A leucine in a surface loop of chorismate lyase from Pasteurella skyensis stood out in the site studied here, because a nanobody binder met it with its framework, CDR2 and CDR3 at once. All structures and binding effects described below were computed, and none was measured.

Target sequence: MKNFYSQILSRANWQCDDTSLSVLQKDWLMHHGSLTVKLQQHYKEVSVQVISQQWFAKNERNLTAYWQRDVLLLGDDKEIIFAQTQIPQITVENVAQDLLTLGNESIGLWLFPQKPQRLNLEWTQDPQTGLYARHSTLLLDNYPLKIKELFLENFSFPENSE

Starting nanobody: QVQLQESGGGLVQAGGSLRLSCAASGRTISRYVMGWFRQAPGKEREFVAAIQRSGSSTYDADSVKGRFAISRDNAKNTVYLQMNSLKPEDTAVYYCAAIDVGDDNALDLVEFYWGQGTQVTVSS

The two are predicted to dock like this:
């Protein structure tokens, strides 16, 4: 099952144009802040289940080693988001060593108080499953990292109380 | 493989405007996030602005928000930085960057290709 989510992200055809998104879809997919904080406004309990975290070595496809952390975000005990964070070795070494020992904590709650600089925010809808995903590259003190988030079947793009 | 050359820098009085250009060759810029960074003497290079591949969205550093505007013309393979209301603290070498943010076949998670830089000096 978890390989299934990672495969959806790996085949994504990312796009920038949000004109086809509903107001609620846009509110979630184009959210610039911490997704975890936003989820906490809609669920009584938000928790993190770590699926894997490991180093991937430099190879023909990747010119740098990187740390990858795959998690499920649960809202009220239901799997609602699969999140994949990819952090180049230079980023880990200079600004993100804490992520190696984060445990079951949300990367977003660690990252966004440090005011990272977003470089892009793109989305897609997987044609096979209909699930929505987004991807962003951010700079923390000029060091890049990538976050991909797949919105799972139990996620309904809930309306804000605002 | 992509080669970037900045132009349009120079000396300008505070409150003035400049427009930087970044001409790309070797590859089209349509696949890259394009960005501008700057480096003042004795400081590390810092982010100024970025524009998504389609040009649909831009991101600006807080220090330049409302004053600088990044744009791109993929047909001319060129990126621009319009700088308005310039301040002495904007004095720096400005670098254009082509940023491969990776897709399914990224050779590096995030890869930067840099221009040579153009000097902007804002006098008080």
């Amino acid at each position: 099952m978890k390989n299934f989510y990672s495969q959806i992200l790996s085949r994504a055809n990312w796009q920038c144009d949000d004109t086809s998104l509903s107001v609620l879809q846009k509110d979630w997919l184009m959210h610039h802040g911490s997704l975890t904080v936003k989820l906490q406004q809609h669920y009584k309990e938000v928790s993190v289940q770590v699926i894997s975290q490991q180093w991937f070595a430099k190879n023909e496809r990747n010119l740098t080693a990187y740390w990858q952390r795959d998690v499920l975000l649960l809202g009220d005990d239901k799997e609602i988001i699969f999140a994949q964070t990819q952090i180049p070795q230079i980023t880990v070494e200079n600004v993100a060593q804490d992520l190696l020992t984060l445990g079951n904590e949300s990367i977003g709650l660690w990252l966004f108080p440090q005011k990272p600089q977003r470089l892009n925010l793109e989305w897609t809808q997987d044609p096979q499953t209909g699930l929505y995903a987004r991807h962003s590259t951010l700079l923390l003190d000029n060091y890049p990292l990538k976050i991909k988030e797949l919105f799972l079947e139990n996620f309904s793009f809930p309306e804000n109380s605002e | 493989q992509v080669q970037l050359q900045e132009s349009g820098g120079g000396l300008v009085q505070a409150g003035g405007s400049l427009r930087l250009s970044c001409a790309a060759s070797g590859r089209t810029i349509s696949r890259y996030v394009m960005g501008w960074f700057r480096q003042a003497p004795g400081k590390e290079r810092e982010f100024v602005a970025a524009i998504q591949r389609s040009g649909s969205s831009t991101y600006d550093a807080d220090s330049v928000k409302g004053r600088f505007a990044i744009s791109r013309d993929n047909a001319k393979n060129t990126v621009y930085l319009q700088m308005n209301s310039l301040k002495p603290e904007d004095t720096a070498v400005y670098y254009c960057a082509a940023i491969d943010v990776g897709d399914d076949n990224a050779l590096d998670l995030v890869e930067f290709y840099w221009g040579q830089g153009t000097q902007v000096t804002v006098s008080s």

That leucine, target L119, lay against binder F47, Y59 and I99 (numbering is sequential along each chain and follows no antibody scheme). Elsewhere, binder R53 formed a salt bridge with target E122, and CDR3 rested on strands bearing target T137 and K146. Each mutant was made from the best design so far, the incumbent, and compared with it.

## L107Y and L109F

In CDR3, L107 grazed target R61 and N62, while L109 lay against target Y66, P88 and K146. Making both aromatic was predicted to be neither a gain nor a loss, and the starting design stayed. Y107 settled against target R61, but F109 only brushed target T64 and K146. New contacts, including a salt bridge from binder D108 to target K146, may have offset the lost packing.

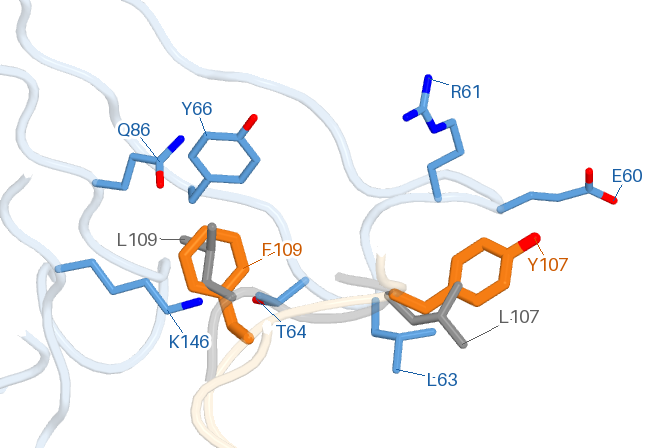
L107Y and L109F, with old side chains in gray, new ones in orange and target residues, including R61, Y66 and K146, in blue. In every panel, a dashed line is a polar contact in that particular model; a bond that most other predictions lack is treated as absent in the text.

## Y59N and D104R

Y59 in CDR2 contacted target H32, R118, L119 and N120 and hydrogen-bonded to the target's L121 backbone; D104 in CDR3 skimmed target S10, A12 and R61. Predicted binding was essentially unchanged, and the pair was not kept. N59 hydrogen-bonded to target Q117 and the R118 backbone, and R104 met target N13. These contacts perhaps compensated for the missing ring.

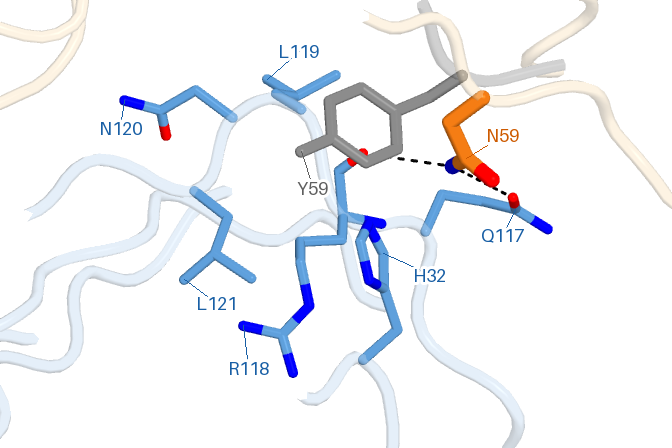
Y59N beside target H32 and Q117 through L121.

## Q52L and V101D

Q52 in CDR2 touched target C16 and N120 and hydrogen-bonded to the target's L121 backbone. V101 in CDR3 rested on target T137, its backbone bonded to target K146. The computed outcome was a large loss, and the incumbent stood. The mutant could not be placed reliably, so no contacts explained the result. Removing a hydrogen-bonding amide or burying a carboxylate could each have been costly.

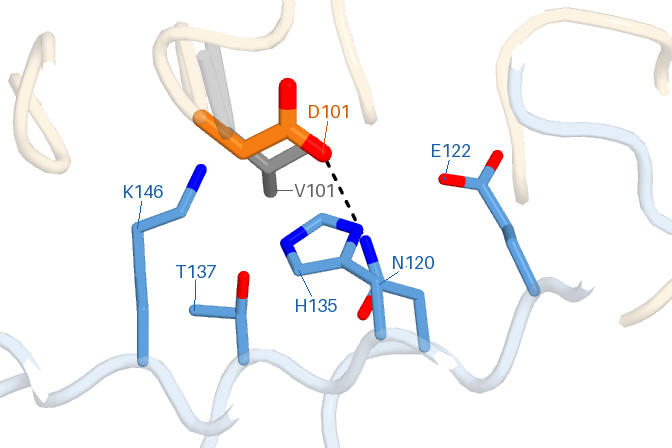
V101D with target N120, E122, H135, T137 and K146.

## A106S and F112Y

Both CDR3 residues made only glancing contacts, A106 with target R61 and F112 with target L119, L139 and P144. This mutant's modelled binding was judged worse than the incumbent's, and it was dropped. The new side chains also touched only lightly, while binder S54 lost its packing with target C16, and binder V110 with target T137. A hydroxyl may have been unwelcome beside the target's leucines, but neither substitution was isolated.

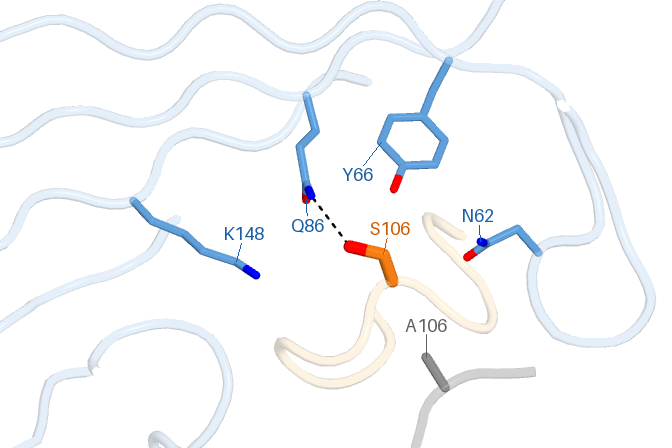
A106S near target N62, Y66, Q86 and K148, with the old binder laid onto the new pose.

## A50R and L109V

A50 in CDR2 just reached target L119, and L109 sat against target Y66, P88 and K146. Carrying both substitutions, the binder was predicted to interact more weakly than the incumbent, which remained. R50 contacted target L119 and hydrogen-bonded to the target's R118 backbone, but V109 found no lasting partner. The pose shifted, and framework residues F37, R45 and F47 lost their contacts with target L139, N142 and Q117, respectively. That displacement probably outweighed the contacts gained.

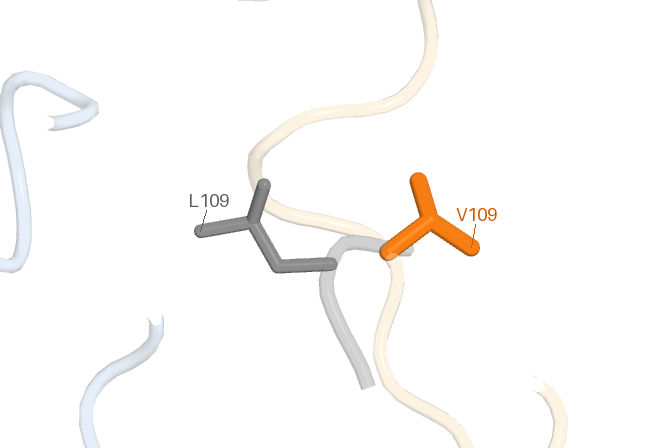
L109V, with the old binder laid onto the new pose and no target residue close enough to draw.

## D104E

Binder D104 lay at the fringe of target S10, A12 and R61. Lengthening it by one methylene was, in predicted binding, neither an advance nor a setback, so aspartate stayed. E104 reached target N13, and binder V101 gained contact with target N120. Arginine had also reached N13 without evident benefit, suggesting that this contact was worth little.

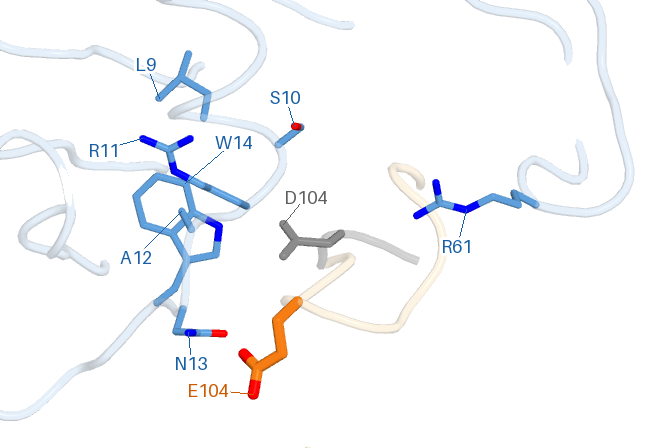
D104E alongside target L9 through W14 and R61.

## Y59I and V101M

Binder Y59 spanned target H32 and R118 through L121, while V101 engaged target T137 and K146. Predicted binding decreased sharply, and both substitutions were discarded. I59 kept only target L119 and N120. M101 retained valine's contacts and added those same two residues, while binder Q52 switched its hydrogen bond from the target's L121 backbone to that of L119. Since the mutant carrying N59 had tolerated losing the ring, the cause may have been isoleucine's lack of a polar group or crowding by methionine.

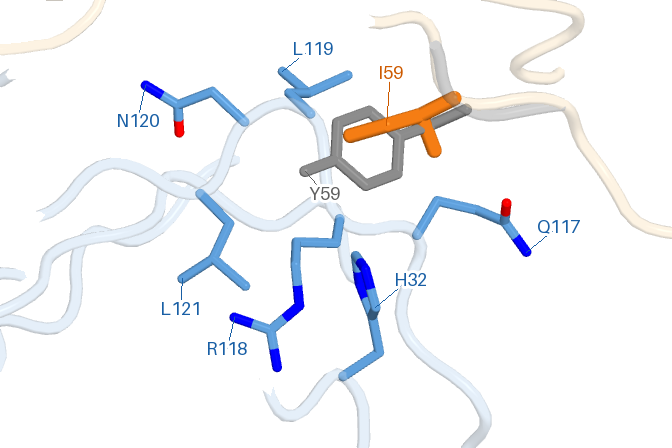
Y59I beside target H32 and Q117 through L121.

## L109I

Binder L109, nestled against target Y66, P88 and K146, was exchanged for its isomer. The computed outcome was a wash, and leucine was retained. I109 kept target Y66 and traded the other partners for target N62. A hydrophobic side chain of equal size apparently served as well, despite different branching.

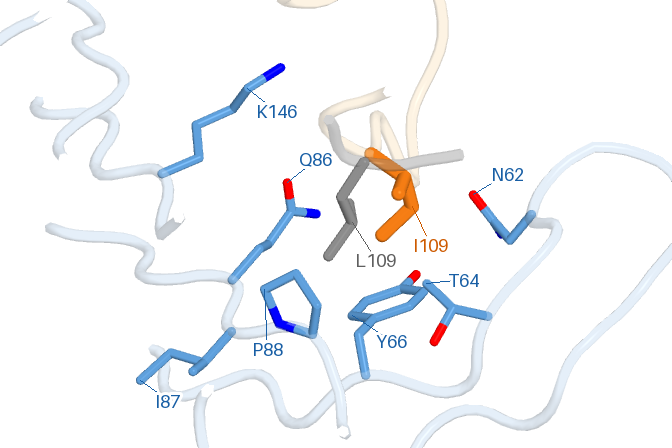
L109I among target N62, Y66, P88 and K146.

## Q52N

Binder Q52 lay on target C16 and N120 and bonded to the target's L121 backbone. The shorter amide was judged about equivalent in predicted binding and was not adopted. N52 kept only the contact with target C16, which implied that glutamine's hydrogen bond was dispensable. Its removal alone therefore seemed unlikely to explain the large loss with Q52L and V101D.

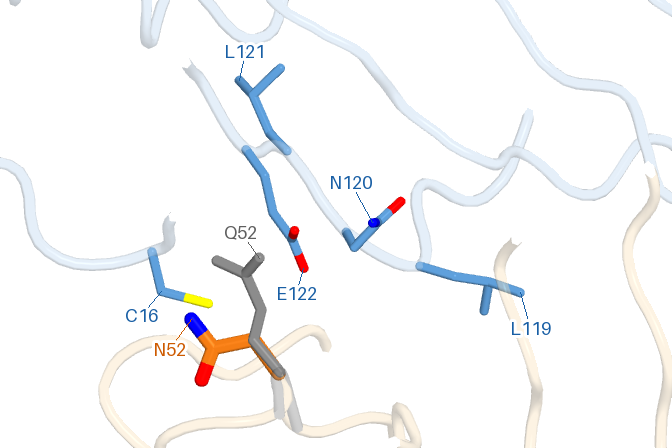
Q52N with target C16 and L119 through E122.

## S54N and L107R

S54 in CDR2 rested on target C16, and L107 in CDR3 brushed target R61 and N62. With this pair, the modelled interaction was stronger, and the mutant became the incumbent. N54 and R107 touched the same residues as their predecessors, so their own contacts did not explain the gain. Elsewhere, binder F112 closed onto target L119, binder L109 reached target N62, and binder V101 moved from target T137 to N120, which binder Q52 released. A subtle reseating may have helped, but neither substitution could be credited alone.

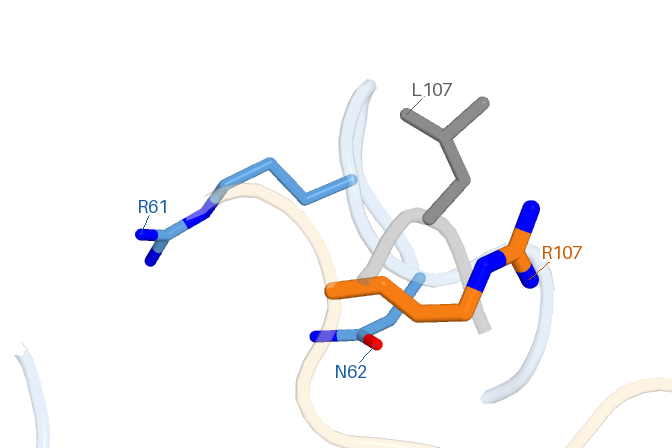
L107R near target R61 and N62, with the old binder laid onto the new pose.

## V101Y and L109Q

In the new incumbent, V101 touched target N120 and bonded through its backbone to target K146. Binder L109 lay against target N62, Y66 and Q86, with a backbone hydrogen bond to the first. The pair was a predicted step backward and was set aside. Y101 preserved valine's contacts and added target T137, whereas Q109 kept only packing with target N62. Losing nonpolar contact with target Y66 was a plausible cause, though the bulk of Y101 could have contributed.

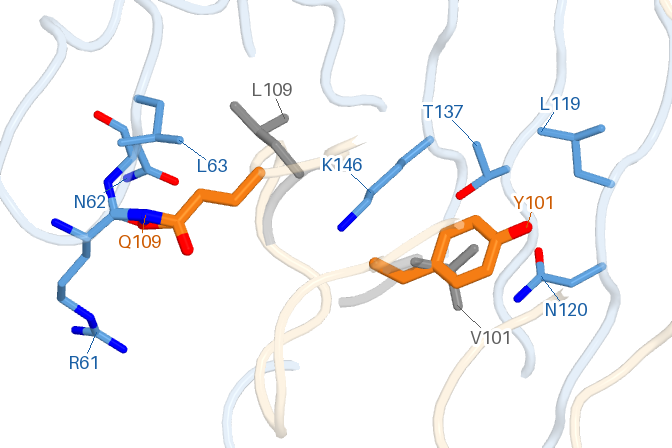
V101Y and L109Q with target N62, N120, T137 and K146.

## S56Y and F112V

S56 in CDR2 grazed target C16, while F112 leaned on target L119 and P144. Computed binding decreased, leaving the incumbent in place. Y56 merely skimmed target D17, D18 and T19, and V112 made no persistent contact. Valine was probably too short to reach the nonpolar patch, and the ring added at position 56 seemed to offer little in return.

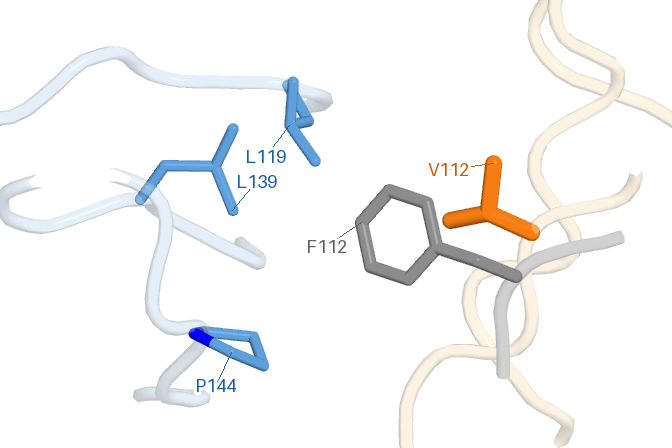
F112V opposite target L119, L139 and P144.

## N54S and G102P

Binder N54, here returned to serine, rested on target C16; G102 in CDR3 lightly touched target W14, H135 and K146. The predicted outcome was a loss, and neither substitution was carried forward. S54 still met target C16. The backbone hydrogen bond to target K146 passed from binder V101 to P102, and binder R53 lost its bond to the target's W14 backbone. Proline may have constrained the loop unfavorably, or the reversion may have undone some of the earlier gain.

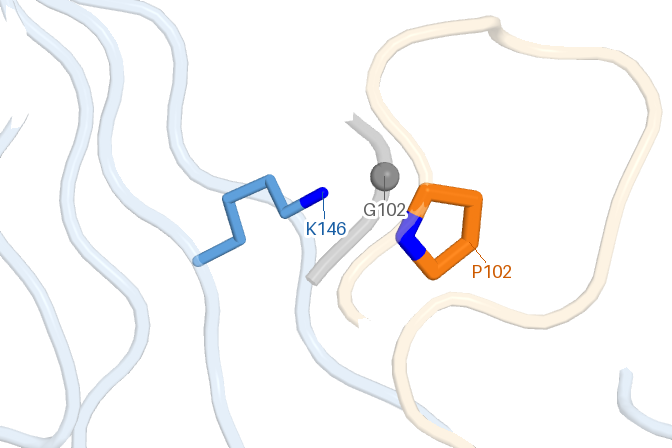
G102P beside target K146.

## G102N

Binder G102, at the edge of target W14, H135 and K146, was now replaced alone. This mutant's predicted binding was judged better, and it became the incumbent. N102 itself only grazed target K146. However, binder V33 and A50 closed onto target L119 and binder Q52 regained target N120, while binder V101 and L109 released target N120 and N62, respectively. The benefit was probably indirect: asparagine, less flexible than glycine but less restrictive than proline, may have favored a better-fitting loop shape.

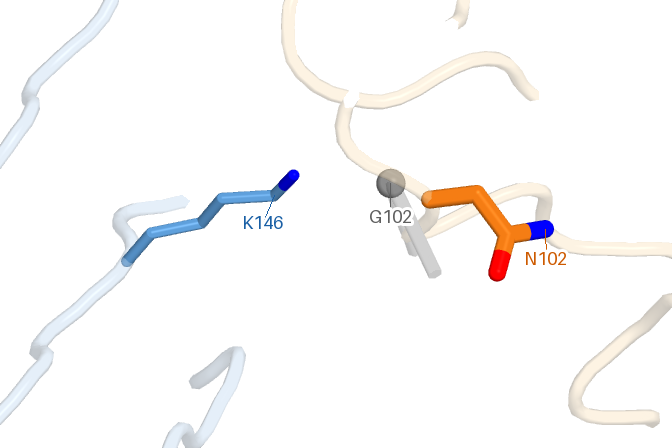
G102N beside target K146.

## D104E and A106S

Neither D104 nor A106 in the incumbent's CDR3 held a lasting contact with the target. Carrying both substitutions, the binder was expected to roughly match the incumbent, which was retained. E104 brushed target S10, and S106 brushed target R61, both apparently too peripheral to matter. This tolerance hinted that F112Y had caused the earlier loss when paired with A106S, although the backgrounds differed.

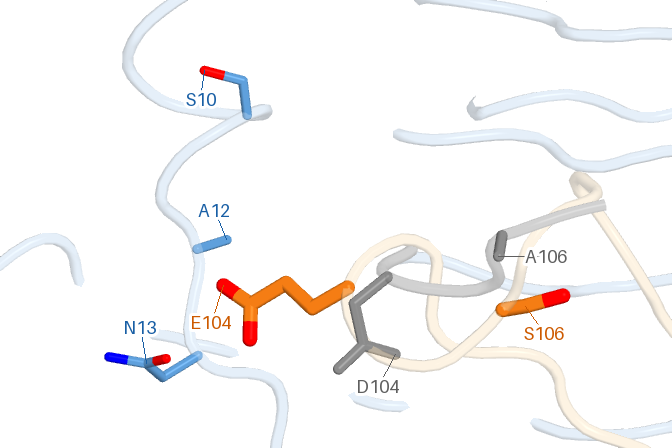
D104E and A106S with target S10, A12 and N13.

## The resulting design

The best design carried S54N, G102N and L107R. Its predicted binding was far better than that of the starting nanobody, and its interface was modelled with confidence.

Final nanobody: QVQLQESGGGLVQAGGSLRLSCAASGRTISRYVMGWFRQAPGKEREFVAAIQRNGSSTYDADSVKGRFAISRDNAKNTVYLQMNSLKPEDTAVYYCAAIDVNDDNARDLVEFYWGQGTQVTVSS

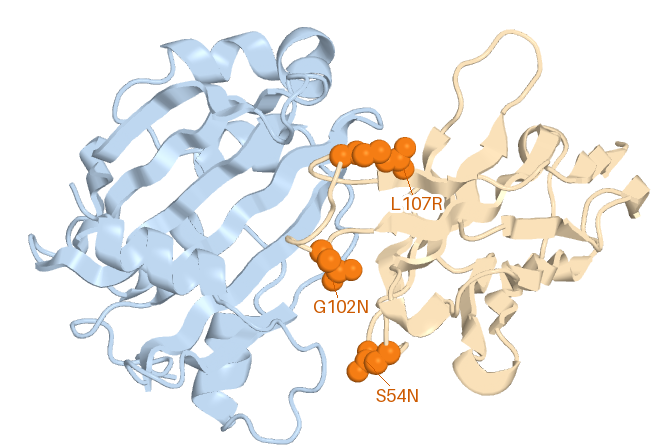
The whole final complex, with the target pale blue, the binder pale orange and the side chains from S54N, G102N and L107R as orange spheres.

The predictions favored a binder that surrounded target L119 with nonpolar and aromatic side chains, supplied by V33, F47, A50, Y59 and I99, while binder F37 covered target L139. On the neighboring strands, they favored modest aliphatic residues: V101 and V110 against target T137, and leucine or isoleucine at 109 against target Y66. Complementary charges completed the modelled interface, with binder R53 paired to target E122 and binder D103 to target K146 and K148. Asparagine at 102 was preferred, as was N54 together with R107, although none added an evident contact of its own.

Binder positions 104 and 106 appeared permissive, and asparagine was tolerated at 52 and, in a double mutant, at 59. The predictions disfavored mutants with aliphatic residues at 52 or 59, a charged or larger residue at 101, arginine at 50, proline at 102, valine or glutamine at 109, or tyrosine or valine in place of F112. Each of these cautions came from paired substitutions, so the cost of any one remained an inference.